The target is a 2Fe-2S ferredoxin-type domain-containing protein from Platyhelminthes.

Target sequence: MNRFFRVQLTFEWPDGGGRKTVQANVGDTLFDVVLNNNLDIDGFGACDGELACSTCHLILSDDVYNRLPNPPSEEELDLLDTAPLITDTSRLGCQVIVSEEMDGALIKIPEFVFDTRP

Starting minibinder sequence: SLLKKLKKLIKLLKVGAKTFKNSKKARKGHKRQLKFFKKVEKSKDERKINYAIYVIEQILNNMMKKAKKNGNLEKYKKGKKSLKIFEKIIEQ

Modelled complex:
């Protein structure tokens, strides 16, 4: 097992807010990647990754979503159903484990997660 | 008003945190959570405030359910009390 393997992930902000490419360690969650890289997503992970809210909602591309080894659990799906602007490829970032197959993935930040940066 | 409701709910979250947030990681997460809700409060944006209230309800309810599942009776009991306070705040 290559514990030091890293992939590059690109996060895209809504409404032309730009993109940022970061390195992510295989084995971290997308929640961890957002926090470790200080990505500017207001309100992200309000439950601190406890699977108790939907504020770590992220949107994956079809191909990335379908390549993930584990589908979302029923608990994750119940929370996603409460998220504004969910899509067919929405996941909660605390439940998505970074894998080698995610290298180069584009991850979209949903428009209706709080925030407005001032 | 929704703004007054959010202000009361932020106070409810502060009280709960003082009781159970005894690790450094948990305190940092809670501080980030409160900072976020206060930013929404200051925005005065009714749509964001309404969503923030909904998120607070999610957190209270789901943390209570987790406490019951994990056998943490003390945390479950305080979660139930917090949800009743939440409901009273919303009903006015």

All structures here are computed models of binder and target together, and the binding outcomes are predicted from them rather than measured.

Is predicted binding to the target enhanced by the binder mutations Ile59Trp/Lys66Ile?

Result: No, it is diminished. On the binder's third helix, Ile59 originally rests against target Ala46, Cys47 and Cys53, while Lys66 forms a salt bridge and a hydrogen bond with target Glu50. The variant cannot be placed reliably, perhaps because tryptophan crowds this loop or isoleucine cannot pair with the acid. The starting design remains the baseline.

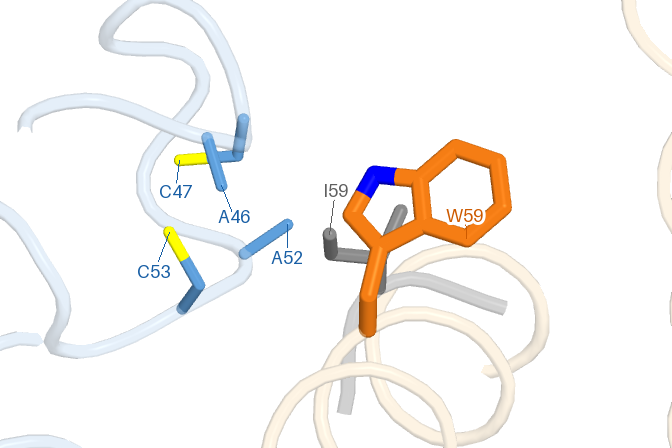
Ile59Trp beside target Ala46, Cys47 and Cys53, with the old side chain gray, the new one orange and target residues blue. In every panel, a dashed line is a polar contact in that particular model; the discussion ignores those that don't recur across predictions.

Is the Ala17Met/Phe36Trp/Asn62Val/Lys66Arg design expected to bind better than the baseline?

Result: Yes, it is the better binder in the model and becomes the baseline. On helix 2, the larger Trp36 keeps phenylalanine's contacts with target Asp42 and Gly43 and also reaches Ala46. Val62 gives up a hydrogen bond to target Ala52 but stays against it. Arg66 loses the salt bridge to target Glu50 while bonding to the backbones of both Glu50 and Leu51, and binder Lys21 now pairs with that acid. Position 17 has no lasting contact either way. Fuller coverage of the target loop may explain the gain, though no mutation is isolated.

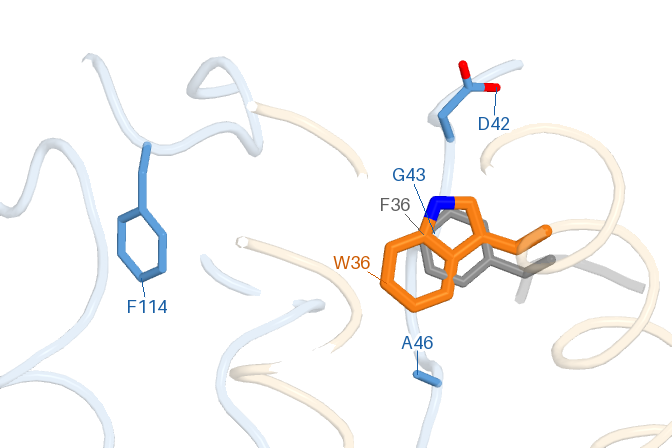
Phe36Trp with target Asp42, Gly43 and Ala46.

How, does Tyr54Met/Val62Thr change binding?

Result: It boosts predicted binding, and both mutations carry forward. Binder Tyr54 hydrogen-bonds to target Thr82 and lies against Phe114, whereas methionine only grazes target Ser54, Thr82 and Pro84. Thr62 keeps the contact with target Ala52. These local changes do not explain the gain, which may come from new salt bridges linking binder Lys65 and Arg66 to target Asp78 and Glu75, respectively.

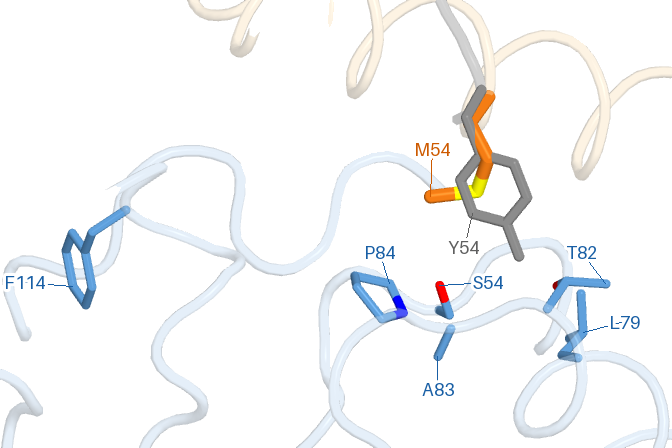
Tyr54Met with target Ser54, Thr82, Pro84 and Phe114.

What happens to binding if Lys39Phe/Tyr51Gln/Gln58Phe/Thr62Ser is introduced?

Result: Predicted binding decreases sharply, and no dependable complex emerges. In the baseline, Lys39 pairs with target Asp42, Tyr51 nestles against target Thr55, Pro84 and Phe112, Gln58 hydrogen-bonds to target Ser54 and Thr82, and Thr62 meets target Ala52. Phenylalanine can replace neither the charge nor the hydrogen bonds, and the other mutations remove nonpolar surface, so several losses may add up.

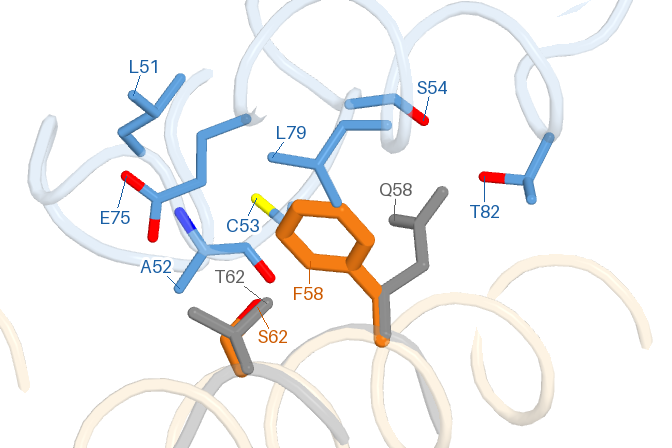
Gln58Phe/Thr62Ser laid onto the baseline pose, near target Ala52, Ser54 and Thr82.

Does Asn50Leu/Thr62Val enhance binding to the target?

Result: No, predicted binding is essentially unaltered, and the baseline stays. Leu50 reaches target Phe114, where asparagine has no stable contact, and Val62 sits against target Ala52 just as the similarly shaped threonine does. An added hydrophobic contact evidently need not bring a benefit.

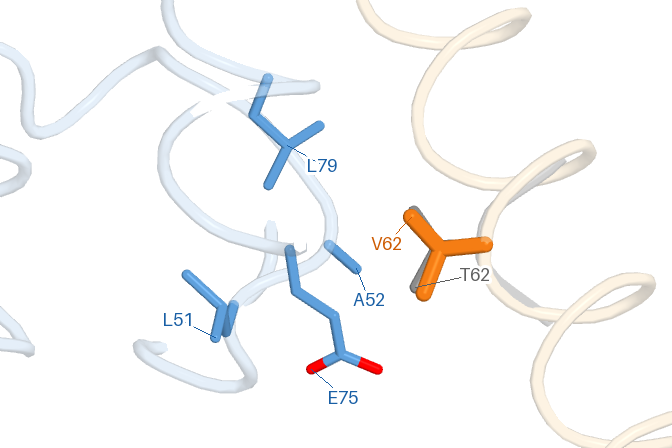
Thr62Val with target Leu51, Ala52, Glu75 and Leu79.

Would Arg32Lys/Lys39Ile/Arg47Ile/Gln58Phe make a better binder than the baseline?

Result: No, it is predicted to be far poorer, and its placement is uncertain. Lysine keeps the charge with which Arg32 pairs with target Asp48, and Arg47 only brushes target Thr116 to begin with. Likelier causes are that Ile39 cannot form a salt bridge with target Asp42, and Phe58 again removes the amide that bonds to target Ser54 and Thr82.

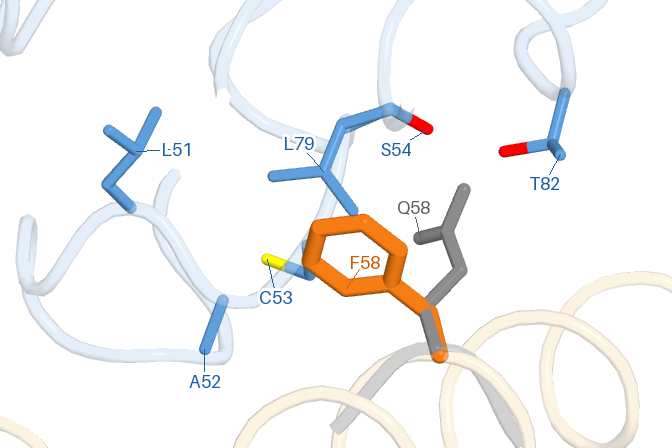
Gln58Phe laid onto the baseline pose, near target Cys53, Ser54 and Thr82.

Briefly, how does Gly29Ala/Gln33Ala/Ile59Met/Thr62Val affect binding?

Result: It boosts modeled binding, and this design becomes the baseline. Where Gln33 bonds to the backbone of target Ala46, Ala33 does so through its own backbone. Ala29, like glycine, makes only light contact. Met59 loses a backbone hydrogen bond to target Ala52 and skims the loop, while Val62 stays against that alanine. Binder Lys25 gains a salt bridge to target Glu50, Lys28 meets target Asp48, and Arg32 bonds to the backbone of target Phe44. A smaller residue 33 may let helix 2 settle closer, but the credit belongs to the set.

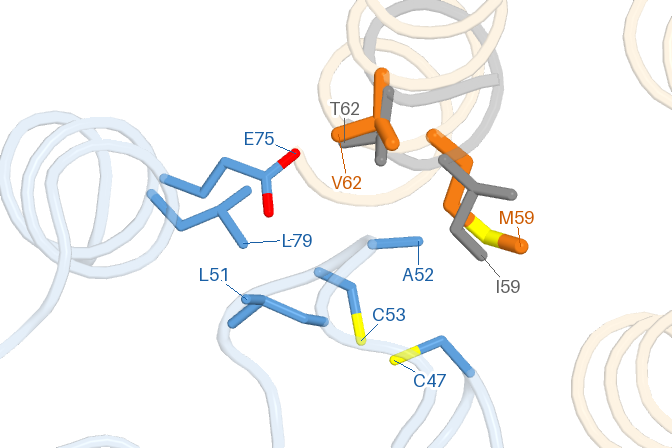
Ile59Met/Thr62Val with target Cys47, Ala52 and Cys53.

Suppose Arg47Lys/Asn50Leu/Met64Ser/Ala67Met is introduced. What happens to binding?

Result: Computed binding decreases greatly. Arg47 and Asn50, which in this baseline reach target Phe114, give way to residues without lasting contacts. Positions 64 and 67 stay off the interface. Despite some gains on helix 2, binder Lys25 leaves target Glu50, and Lys28 no longer lies against target Asp48. Serine at 64 might also unsettle the binder's fold, which these contacts cannot show.

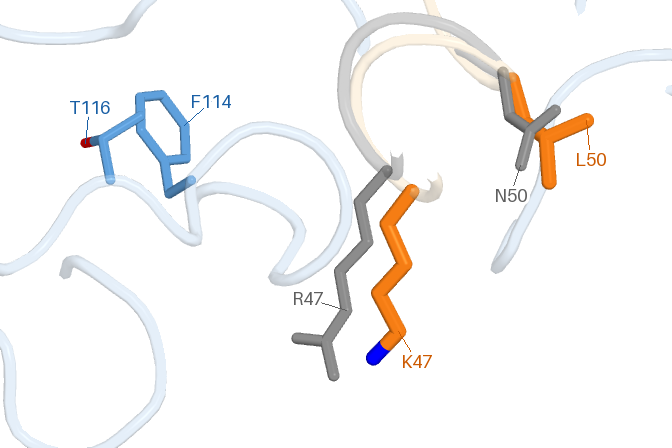
Arg47Lys/Asn50Leu with target Phe114 and Thr116.

Is binding enhanced in the Lys25His/Lys39Tyr/Asp45Glu/Asn50Phe design?

Result: No, predicted binding is greatly diminished, with no trustworthy placement. Histidine and tyrosine, both largely uncharged, replace the lysines that pair with target Glu50 and Asp42, a plausible cost on this acidic surface. Phe50 also adds bulk where asparagine meets target Phe114. Binder Asp45, in a loop, has no regular target contact to lose.

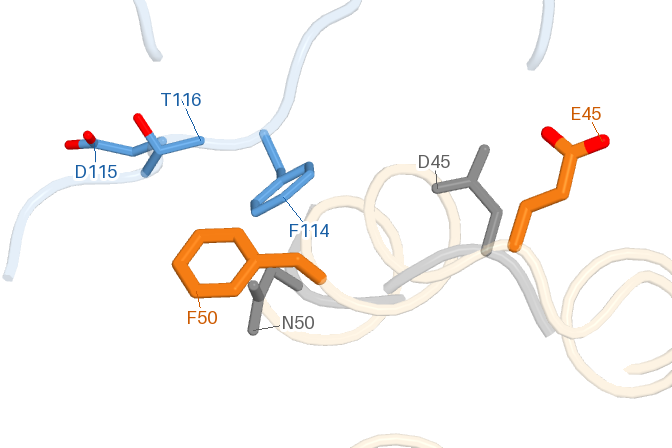
Asp45Glu/Asn50Phe with target Phe114, Asp115 and Thr116.

Is the Lys28Arg/Lys48Arg/Met54Phe/Val62Glu version a better binder than the baseline?

Result: No, it is modeled as far poorer. Arg28 and Arg48 preserve the salt bridges to target Asp48 and Asp42, and Phe54 sits more fully on target Thr82 and Pro84. However, position 48 loses target Phe112, and binder Ala33 and Trp36 lose their hold on target Ala46. Glu62 still meets target Ala52, but its negative charge may be unwelcome near the target's acids.

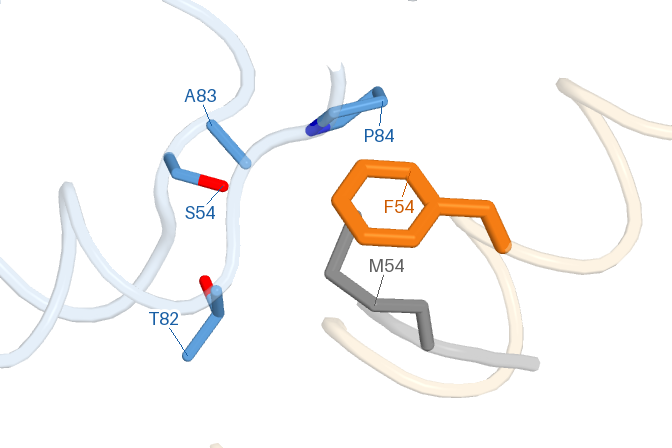
Met54Phe with target Ser54, Thr82 and Pro84.

In short, how does Lys28Ile/Arg32Gln/Tyr51Lys/Met59Leu change binding?

Result: It severely erodes predicted binding and leaves the binder's position unresolved. In the baseline, Lys28 pairs with target Asp48, and Arg32 lies along target Leu35 and Asp48 while bonding to the Phe44 and Gly45 backbones. Both positive charges disappear, as does the Tyr51 ring against target Pro84 and Phe112. These changes probably outweigh the mild swap at the lightly engaged position 59.

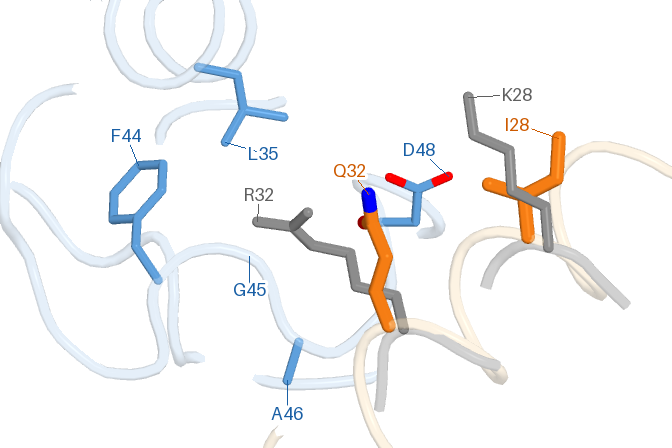
Lys28Ile/Arg32Gln laid onto the baseline pose, near target Leu35, Phe44, Gly45 and Asp48.

What happens to binding with Ala29Gly/Arg32Lys/Lys48Arg/Tyr51Gln?

Result: It decreases steeply in the prediction. Lys32 pairs with target Asp48 and keeps the bond to Gly45 but loses Phe44 and Leu35, suggesting that charge alone cannot replace arginine's broad tip. Gln51 meets target Phe112 and Phe114 but leaves Thr55 and Pro84. Contacts at 29 and 48 change little, while binder Lys39 loses its salt bridge to target Asp42.

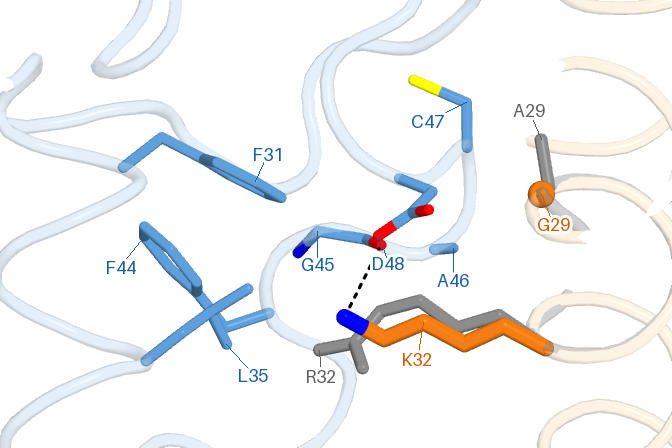
Ala29Gly/Arg32Lys with target Leu35, Phe44, Gly45 and Asp48.

Does Arg32Glu/Ala33Gly/Met54Arg/Arg66Ser enhance binding?

Result: No, expected binding is much diminished, and the binder docks differently. Glu32 ends up near the like charge of target Asp42, Gly33 loses the bond to target Ala46, and Arg54 finds no stable partner. Ser66 bonds to target Thr116 in place of Glu50, Leu51 and Glu75. Removing arginine anchors from both contacting helices may account for the shift.

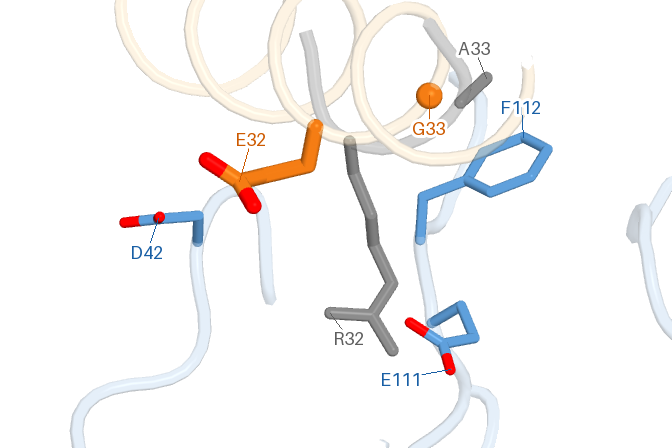
Arg32Glu/Ala33Gly near target Asp42, Glu111 and Phe112, with the baseline binder laid onto the variant's pose.

Does Lys48Arg/Asn50Leu give a better binder than the baseline?

Result: No, they are predicted to be on par, so the baseline stays. Arg48 keeps the salt bridge to target Asp42 but leaves Phe112, Leu50 loses target Phe114, and binder Trp36 gains a hydrogen bond to target Asp42. Since this pair is tolerated, the large drops in earlier designs containing either mutation probably owe more to the accompanying changes.

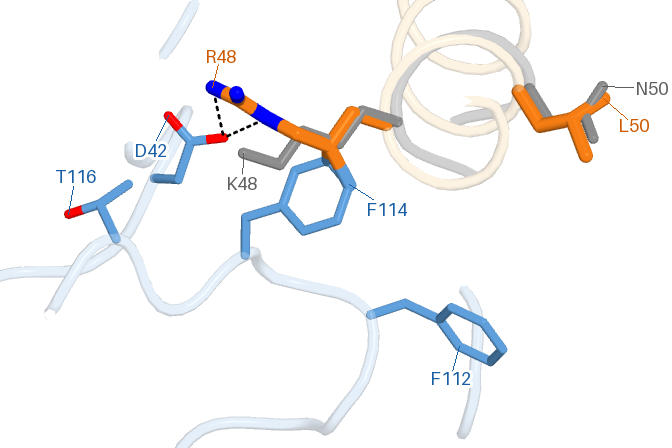
Lys48Arg/Asn50Leu with target Asp42, Phe112 and Phe114.

How does Arg47Tyr/Tyr51His/Val55Leu/Met59Asp alter binding?

Result: It erodes computed binding heavily, and no reliable arrangement is found. Tyr51 and Val55 both rest on target Thr55, so a smaller, more polar ring and a longer neighbor could spoil that fit. Asp59 puts a charge where methionine skims target Cys47, Ala52 and Cys53, which may be costly to shield from water. Tyr47 replaces an arginine with only glancing contacts.

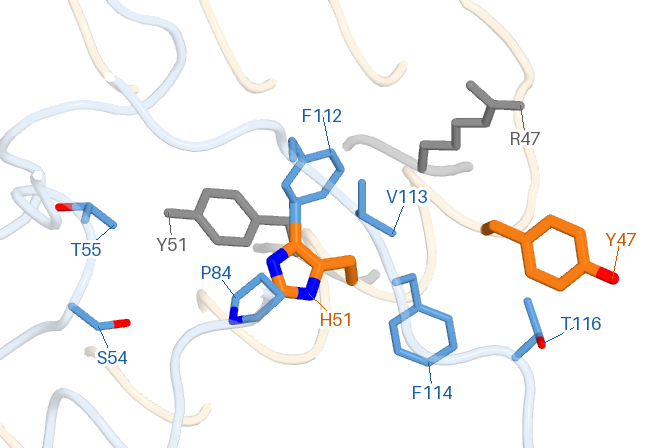
Arg47Tyr/Tyr51His with target Thr55, Pro84, Phe112 and Phe114.

If Tyr51Gly/Gln58Met is introduced, what happens to binding?

Result: Predicted binding falls a long way. Lacking a side chain, Gly51 loses target Thr55 and Pro84 and hardly reaches Phe112. Met58 still fits against target Cys53, Ser54 and Thr82 but makes none of glutamine's hydrogen bonds. The salt bridge from binder Lys65 to target Asp78 also goes. Both the ring and the amide plausibly matter, though their effects are not separated.

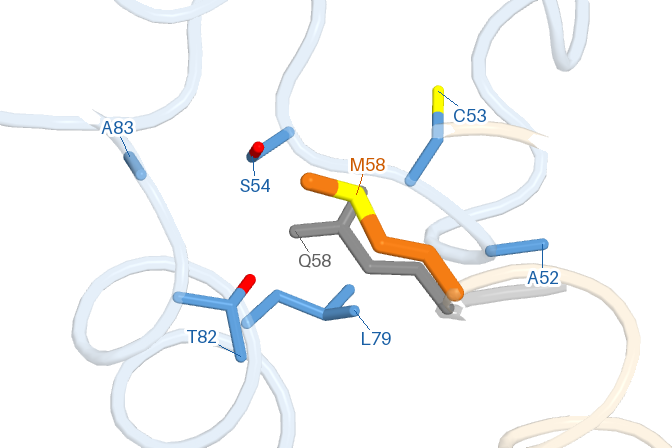
Gln58Met with target Cys53, Ser54, Leu79 and Thr82.

Is binding to the target enhanced by Arg32Lys/Lys48Arg/Met59Phe/Lys65Arg?

Result: No, it is diminished in the model. Phe59 makes fuller contact with target Cys47 and Cys53, but Lys32 again misses target Phe44 and Leu35, and Arg48 leaves target Phe112. Arg65 merely brushes target Asp78 where lysine forms a salt bridge, and binder Lys39 parts from target Asp42. These losses appear to outweigh anything the new ring adds.

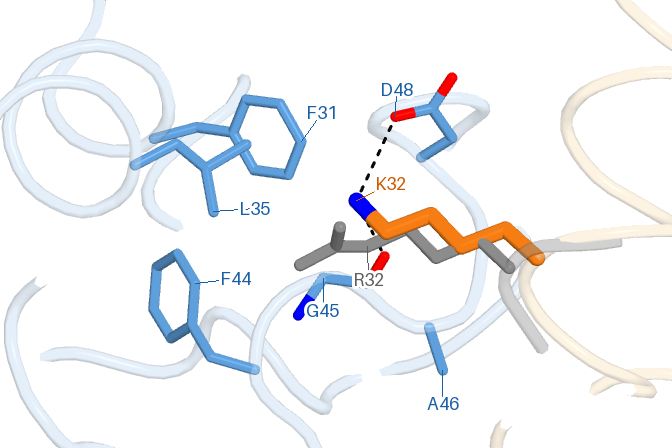
Arg32Lys with target Leu35, Phe44, Gly45 and Asp48.

Is the Met59Tyr/Val62Ile/Arg66Gln/Lys69Arg design a better binder than the baseline?

Result: No, it is predicted to be far poorer and cannot be positioned with confidence. Shorter, neutral glutamine cannot reproduce the Arg66 salt bridge to target Glu75 and may miss the target backbone at Glu50 and Leu51. Tyr59 and Ile62 could crowd the loop around target Ala52. Arg69 preserves the charge of a lysine that only grazes target Glu75.

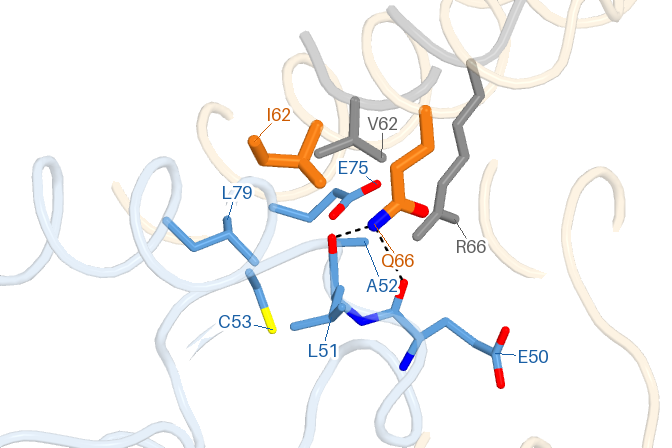
Val62Ile/Arg66Gln with target Glu50, Leu51, Ala52 and Glu75.

The best design overall is the standing baseline, which differs from the start by Ala17Met/Gly29Ala/Gln33Ala/Phe36Trp/Tyr54Met/Ile59Met/Asn62Val/Lys66Arg. It is predicted to bind far better than the starting design, and its interface is modeled with confidence.

Final sequence: SLLKKLKKLIKLLKVGMKTFKNSKKARKAHKRALKWFKKVEKSKDERKINYAIMVIEQMLNVMMKRAKKNGNLEKYKKGKKSLKIFEKIIEQ

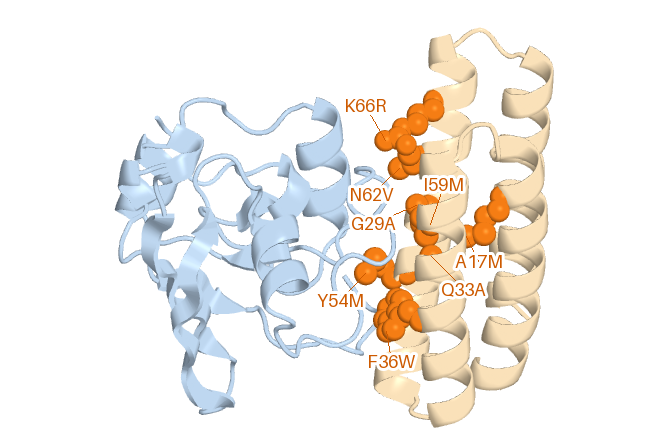
The final complex, with the target pale blue, the binder pale orange and side chains that differ from the start shown as orange spheres.

The predictions favor a binder that grips the backbone of the target loop from Asp42 to Thr55 and meets the surrounding acids with positive charges. On helix 2, that means arginine at 32 to bond with target Phe44 and Gly45, a small alanine at 33 against target Ala46, and tryptophan at 36 over target Gly43 and Ala46. On helix 3, they favor tyrosine at 51 against target Thr55, Pro84 and Phe112, valine at 55 beside it, and glutamine at 58 to bond with target Ser54 and Thr82. Compact valine or threonine at 62 suits target Ala52, and arginine at 66 links the target loop to Glu75. Binder lysines complete the interface: 25 with target Glu50, 28 with Asp48, 39 and 48 with Asp42, and 65 with Asp78.

Designs fare worse in the predictions when they strip these charges, replace Arg32 even with lysine, give up Tyr51 or Gln58, put acids at 32, 59 or 62, or place an aromatic ring at 59. Because the mutations always come in groups, each preference is an inference from the pattern across designs.